# Shaping an antibody against FDXACB1

The target is human ferredoxin-fold anticodon-binding domain-containing protein 1 (FDXACB1). The site on it combines a lysine-bearing loop, an adjoining helix and a largely hydrophobic patch of strands. The binder is an antibody Fv with chains VH and VL.

Target sequence: LYPPCYVHDVSFWIDQKKGFDELEFHTVARAVSQDTIISIQFLSRFQHPKTQQVSLCYRLTYQTCDKALTQQQVASMQSQFRKEIQQHLYVIPR

Starting antibody: VH: QVQLVQSGAEVKKPGATVKISCKVSGYTFTDYYMHWVQQAPGKGLEWMGRVDPEDGETKYDPKFQGRVTITADTSTDTAYMELSSLRSEDTAVYYCARDYYGDISYWRYFDYWGQGTLVTVSS VL: DIVMTQSPDSLAVSLGERATINCKSSQSVLWSSDNKNYLAWYQQKPGQPPKLLIYWASTRESGVPDRFSGSGSGTDFTLTISSLQAEDVAVYYCQQYYSTPTFGQGTKLEQL

Co-folded model of the target and the binder:
Amino acid sequence: LYPPCYVHDVSFWIDQKKGFDELEFHTVARAVSQDTIISIQFLSRFQHPKTQQVSLCYRLTYQTCDKALTQQQVASMQSQFRKEIQQHLYVIPR
Amino acid sequence: QVQLVQSGAEVKKPGATVKISCKVSGYTFTDYYMHWVQQAPGKGLEWMGRVDPEDGETKYDPKFQGRVTITADTSTDTAYMELSSLRSEDTAVYYCARDYYGDISYWRYFDYWGQGTLVTVSS
Amino acid sequence: DIVMTQSPDSLAVSLGERATINCKSSQSVLWSSDNKNYLAWYQQKPGQPPKLLIYWASTRESGVPDRFSGSGSGTDFTLTISSLQAEDVAVYYCQQYYSTPTFGQGTKLEQL
């Protein structure tokens, strides 16, 4: 009865001086996907033991109620999302 | 050893502009944001905005947007806050404050403050 | 903007007694990615700038006496002074930094 879900993870290095704006991250996700991303789940924080750089990982769940999504449409949204967060959020996708 | 030293008190007429300085010492000026906070008599603390001294990027509270300009001069390690079109309700003590970025967050708390600058707006 | 509301507006406490100050936010300041509450407490004495006491709701800043403690989560927060000292007479402010910073209206703590 439910449409299929697509799950993609995104991970990225942050700029610790500028900081990470999680609210803007959600805003970018909804804008790029036209609200197709229905869930954004924090998975992990990693601090590199030598460089002290910090990366974050989030899980995105794509689903609609009223139209079919293809894996290729979702992959395109995910690719665009990775570009947009780099442009807007002081992050470097991994 | 960290010090934020502000310029002295000012008396202004309505409609004028004030520019307050905040000279830092004891740390690398470009490593931290500088914030400005207003404290009016009988009111609490209100965040006005911030600047990144490294690249000049600013953010302002909408309440002050259009009247406030926050700048940084890295040659003198001095931040400035300029407030235009002054009104009597702008009578307040103005603080510069350094944020602490020892974590990953975008917004932060303030670990060092200037001594404050009283601005009095009266006709 | 997140509105921060403190209670009471003022209180009087005898030396050696417990003082309790509450702070409520209009929306949660708990950040899901690090499970931290983005709330700080400041002390301000007359003629002085605010002094940081507590950040992340419960972590004391270096040099702050053990009698100061913070607690709470989400929208409801408490600053507790377990045994009031004369030098603790001040105005206390909470501040959220989950979004654009906002402060509570302040609580004046007096010696009874």

Residues are numbered sequentially along each chain shown, not by an antibody scheme. All structures and outcomes here are computed, not measured.

At the start, acidic VH residues surround target Lys17 and Lys18, CDR-H3 lies along target Phe20, and VL meets target Glu22, Leu23 and Phe42. Each round makes replacements in the template, the best design so far, and is compared with it.

## Around target Phe20 and Glu22

Round 1. True or false: VL p.Trp31Tyr/p.Thr59Glu and the template bind about equally?

Prediction: true, so the template stays. In CDR-L1, Tyr31 still rests against target Glu22 but lacks tryptophan's hydrogen bond to it. VL position 59 makes no lasting contact either way.

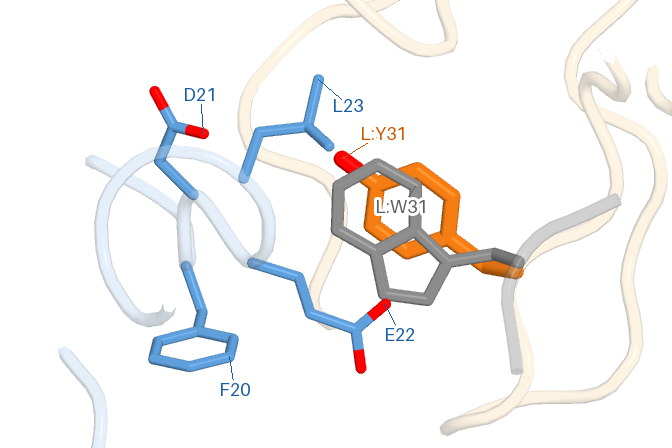
VL p.Trp31Tyr beside target Phe20 to Leu23, with the old side chain gray, the new one orange and target residues blue. Only one of the repeated predictions is pictured each time, with dashes for its possible hydrogen bonds; a bond that most other predictions lack is treated as absent in the text.

Round 2. Is binding enhanced by VL p.Trp31Tyr/p.Ser33Ile/p.Trp56Tyr?

Prediction: no, essentially unaltered, and nothing is kept. VL Ser33 touches only target Phe42, whereas isoleucine also reaches Phe20, Leu56 and Tyr58. VL Tyr31 bonds to the target Phe20 backbone, and VL position 56 stays off the interface. VH Ile104 loses target Leu56, perhaps offsetting the gains.

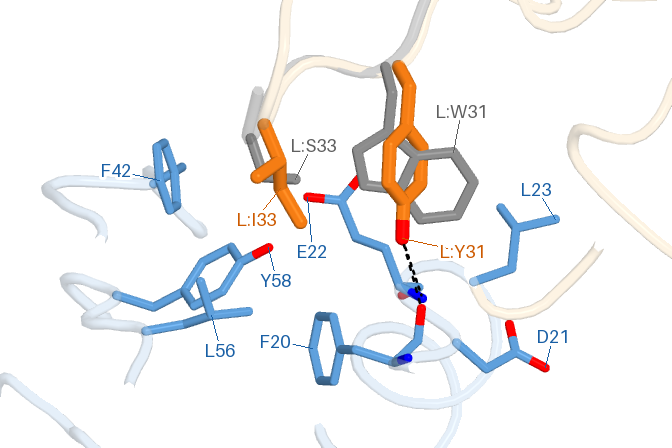
VL p.Trp31Tyr/p.Ser33Ile with target Phe20, Glu22, Phe42, Leu56 and Tyr58.

Round 3. Does VL p.Trp31Tyr/p.Asn35Glu strengthen or weaken the complex?

Prediction: it strengthens it slightly, and both replacements enter the template. VL Tyr31 hydrogen-bonds to the backbone of target Phe20 and Glu22, a role suited to its hydroxyl. VL position 35 has no stable contact before or after. Earlier Tyr31 variants are neutral, so tyrosine alone cannot take the credit.

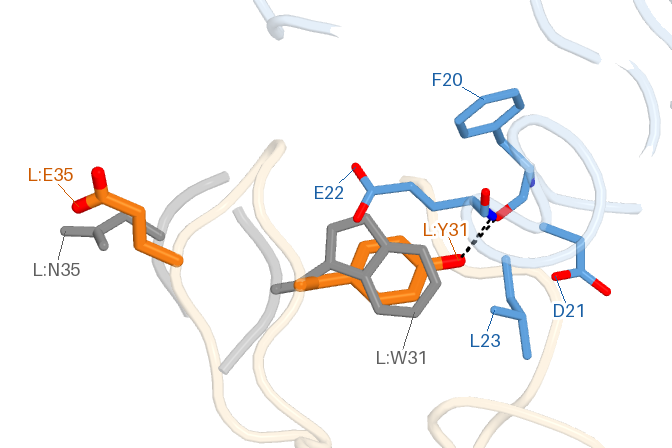
VL p.Trp31Tyr/p.Asn35Glu with target Phe20 to Leu23.

Round 4. Does VH p.Tyr106Asn improve binding?

Prediction: no, it makes binding far worse, and tyrosine stays. This CDR-H3 residue lies against target Gly19, Phe20, Asp21 and Tyr90 and pairs backbones with Phe20. The asparagine variant cannot be placed reliably, suggesting that the broad ring helps seat the loop.

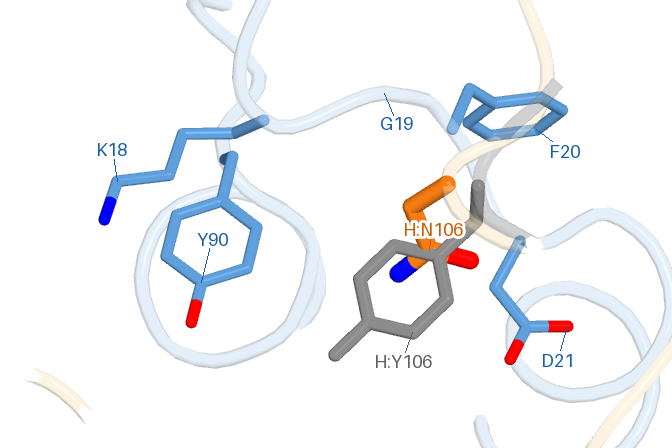
VH p.Tyr106Asn with target Lys18 to Asp21 and Tyr90.

## The VL loops, target Leu23 and the strands

Round 5. Should VL p.Ser33Val/p.Glu35Asn bind worse than the template?

Prediction: no, about the same, so the template stands. VL Val33 keeps serine's contact with target Phe42 but drops its backbone hydrogen bond to Glu22, and VL Tyr98 leaves target Leu23. The restored VL Asn35 finds no partner.

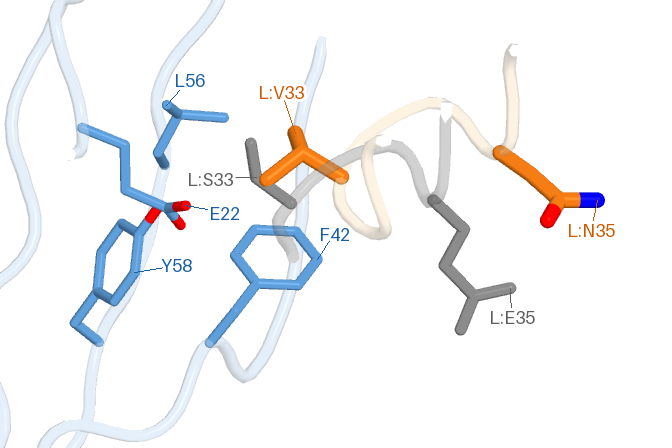
VL p.Ser33Val/p.Glu35Asn with target Glu22, Phe42, Leu56 and Tyr58.

Round 6. What is VL p.Glu35Asn/p.Pro101Leu likely to do to binding?

Prediction: likely nothing, and neither replacement is kept. This fits two positions that have no consistent hold on the target in either form.

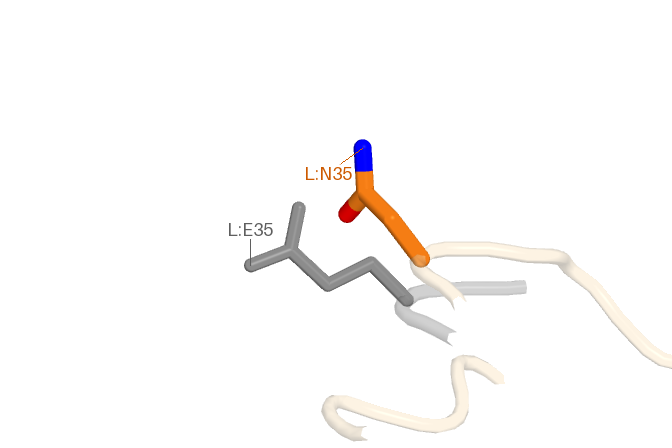
VL p.Glu35Asn, with no target residue near enough to draw.

Round 7. True or false: VL p.Glu35Asn/p.Ser99Tyr and the template bind about equally?

Prediction: false; the variant binds slightly better and becomes the template. In CDR-L3, Ser99 only grazes target Leu23, while tyrosine settles against it. Covering that leucine plausibly helps, although the replacement is not tested alone. Hydrogen bonds from VH Tyr106 to target Phe20 and from VL Ser32 to target Glu22 are lost.

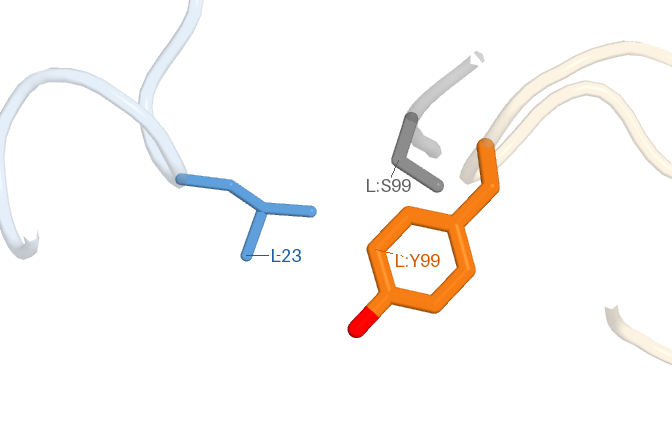
VL p.Ser99Tyr with target Leu23.

Round 8. Is binding enhanced by VL p.Ser33Pro/p.Tyr99Ser?

Prediction: yes, greatly, and both are carried forward. VL Pro33 gives up serine's hydrogen bond to target Glu22 but covers Leu56 as well as Phe42. The restored VL Ser99 maintains contact with target Leu23.

VH Ile104 now reaches target Arg45, and VH Tyr106 regains target Tyr90 and its Phe20 backbone bond, though VH Arg108 releases target Gln16. Rigid, nonpolar proline may both suit the hydrophobic patch and steady CDR-L1.

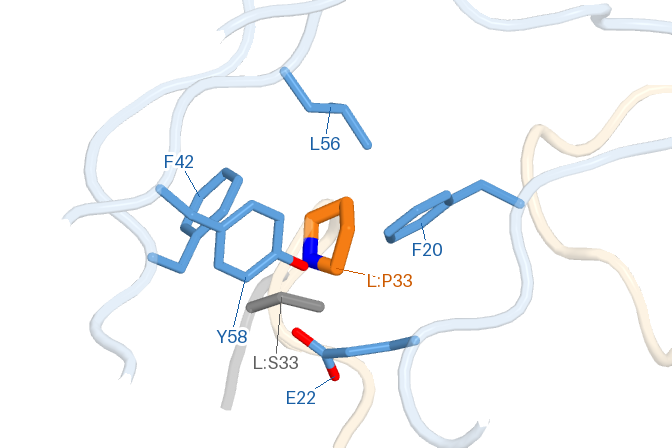
VL p.Ser33Pro with target Phe20, Glu22, Phe42, Leu56 and Tyr58.

Round 9. Does VL p.Ser32Gly/p.Pro33Ser strengthen or weaken the complex?

Prediction: it weakens it sharply and is discarded. VL Gly32 loses serine's hydrogen bonds to target Glu22 and its contact with Phe42. VL Ser33 bonds to Glu22 but abandons target Leu56. CDR-H3 also loses contacts with target Phe20, Asp21 and Arg45, so a more flexible CDR-L1 may unsettle its neighbor.

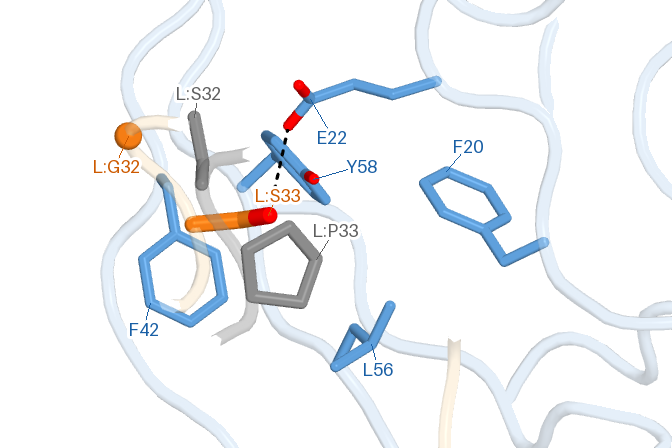
VL p.Ser32Gly/p.Pro33Ser with target Glu22, Phe42 and Leu56.

Round 10. Does VL p.Gln27Glu/p.Pro33Ser improve binding?

Prediction: no, it makes binding far worse, and the template holds. VL position 27 loses only a glancing touch on target Leu23. VL Ser33 again trades target Leu56 for a Glu22 hydrogen bond, and VH Ile104 again leaves target Arg45. Rounds 8 to 10 together point to proline, although none changes it alone.

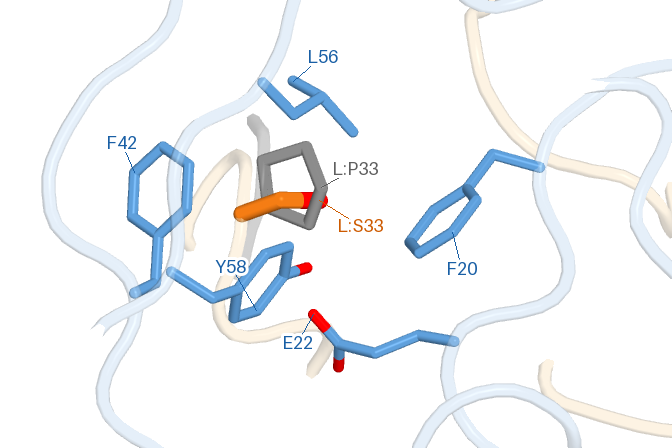
VL p.Pro33Ser with target Glu22, Phe42 and Leu56.

## The lysine loop and its neighboring helix

Round 11. Should VH p.Tyr101Phe with VL p.Ser99Gly/p.Thr100His bind worse than the template?

Prediction: no, it should bind better, and all three are adopted. VH Tyr101 has no persistent contact in the template, whereas phenylalanine leans on target Lys17, perhaps favoring its hydrocarbon stem. VL Gly99 retreats to the edge of target Leu23, VL position 100 remains unengaged, and VL Tyr31 gains packing against target Phe20. The contributions cannot be separated.

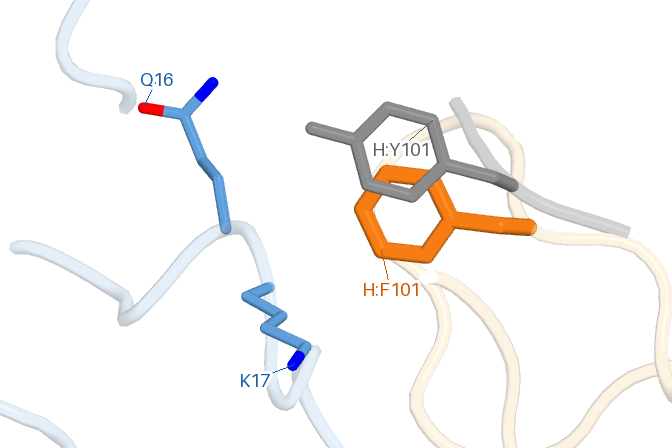
VH p.Tyr101Phe with target Gln16 and Lys17.

Round 12. What is VH p.Asp55Tyr likely to do to binding?

Prediction: likely diminish it greatly, so aspartate stays. In CDR-H2, Asp55 forms a salt bridge with target Lys18, while uncharged tyrosine merely brushes Lys17. VH Asp52 also loses its bridge to Lys18, and VH Glu57 its hydrogen bond to target Tyr90. These acids appear to work as a network.

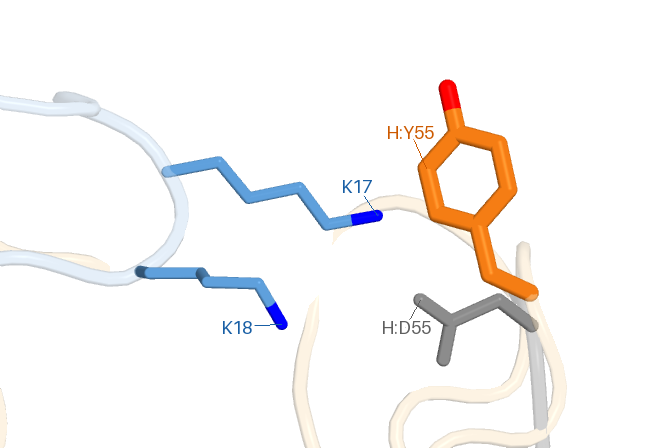
VH p.Asp55Tyr with target Lys17 and Lys18.

Round 13. True or false: VL p.Ser32His/p.Trp56Tyr and the template bind about equally?

Prediction: true, and neither is retained. VL His32 preserves serine's hydrogen bonds to target Glu22 and its Phe42 contact, and adds packing against Glu22. VL position 56 still sits apart. VH Tyr33 gains contact with both target lysines, without evident benefit.

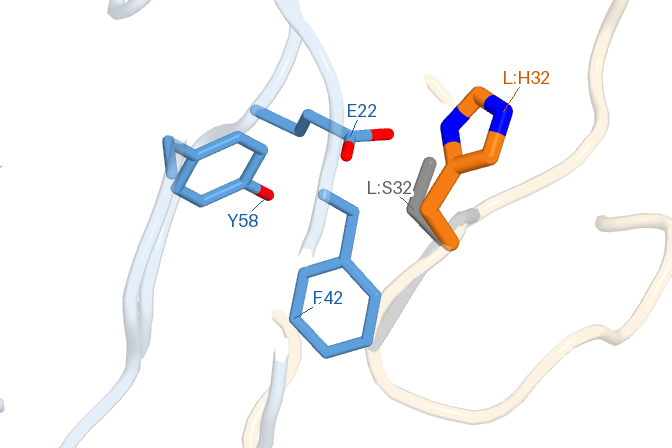
VL p.Ser32His with target Glu22, Phe42 and Tyr58.

Round 14. Is binding enhanced by VL p.Ser32His alone?

Prediction: no, essentially unaltered, leaving the template unchanged. Histidine again does serine's job at target Glu22 and Phe42. VL Pro33 gains contacts with target Phe20 and Arg45, possibly balanced by VH contacts lost at target Lys17 and Val54.

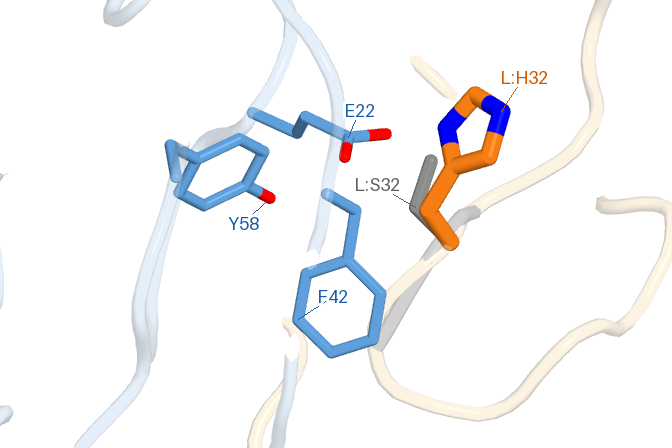
VL p.Ser32His beside target Glu22, Phe42 and Tyr58.

Round 15. Does VH p.Thr30Asp with VL p.Ser32His strengthen or weaken the complex?

Prediction: it strengthens it slightly, and both join the template. In CDR-H1, Asp30 keeps threonine's backbone hydrogen bond to target Lys17, while VL His32 behaves as before. Since histidine alone is neutral, the gain seems to come from aspartate or the pairing. Extra negative charge near the lysines may help, though no new salt bridge appears.

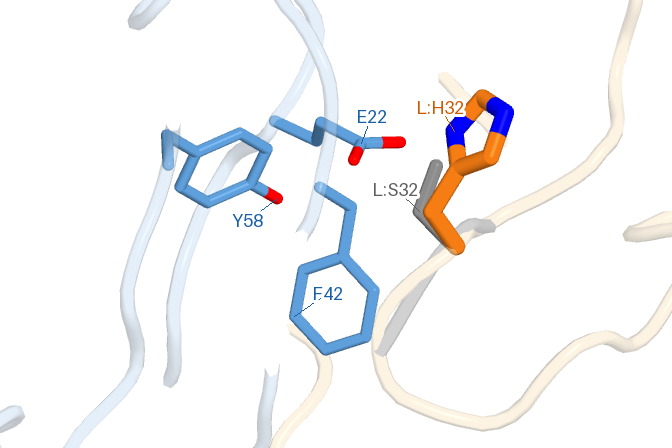
VL p.Ser32His near target Glu22, Phe42 and Tyr58.

Round 16. Does VH p.Asp52Glu/p.Asp103Tyr improve binding?

Prediction: no, it makes binding far worse, and both aspartates stay. VH Glu52 still bridges both target lysines. VH Tyr103 exchanges a salt bridge with target Arg45 for a faint touch on Gln16, and other contacts with target Arg45 and Phe20 disappear. The lost charge pair is the likelier cause, but the longer acid may contribute.

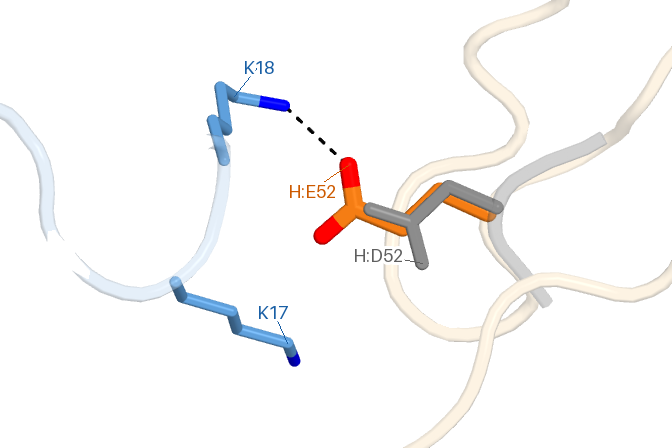
VH p.Asp52Glu with target Lys17 and Lys18.

## The whole interface

The best design comes from round 15 and is predicted to bind far better than the starting antibody. It carries VH p.Thr30Asp/p.Tyr101Phe and VL p.Trp31Tyr/p.Ser32His/p.Ser33Pro/p.Ser99Gly/p.Thr100His.

Final antibody: VH: QVQLVQSGAEVKKPGATVKISCKVSGYTFDDYYMHWVQQAPGKGLEWMGRVDPEDGETKYDPKFQGRVTITADTSTDTAYMELSSLRSEDTAVYYCARDYFGDISYWRYFDYWGQGTLVTVSS VL: DIVMTQSPDSLAVSLGERATINCKSSQSVLYHPDNKNYLAWYQQKPGQPPKLLIYWASTRESGVPDRFSGSGSGTDFTLTISSLQAEDVAVYYCQQYYGHPTFGQGTKLEQL

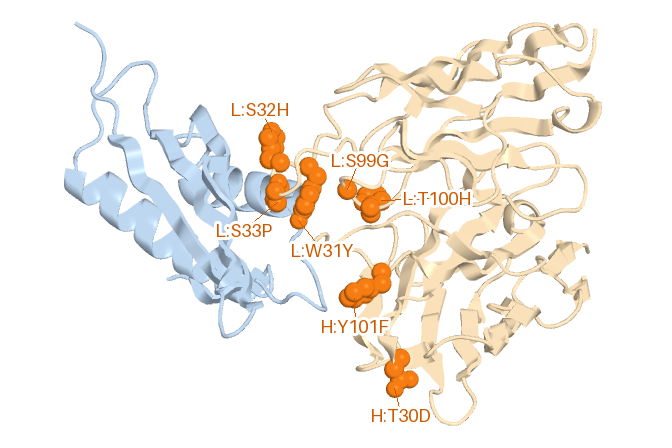
The final complex, with the target pale blue, the antibody pale orange and side chains that differ from the start as orange spheres.

The predictions favor acids facing the target's positive charges: VH Asp52, Glu54, Asp55 and Glu57 around target Lys17 and Lys18, perhaps helped by VH Asp30, and VH Asp103 opposite target Arg45. They also favor aromatic VH Tyr106 along the target Phe20 loop. Hydrophobic VH Ile104, never varied here, covers the strands beside it.

On VL, the favored combination has Pro33 against target Phe42 and Leu56, Tyr31 bonding to the target backbone, and a hydrogen-bonding serine or histidine at position 32 facing target Glu22. Replacements at VL positions 35, 56, 59 and 101 show no clear benefit.

The predictions argue against trading salt-bridging aspartates for tyrosine, replacing VH Tyr106 with a small polar residue, or loosening CDR-L1 by returning Pro33 to serine, with or without glycine beside it.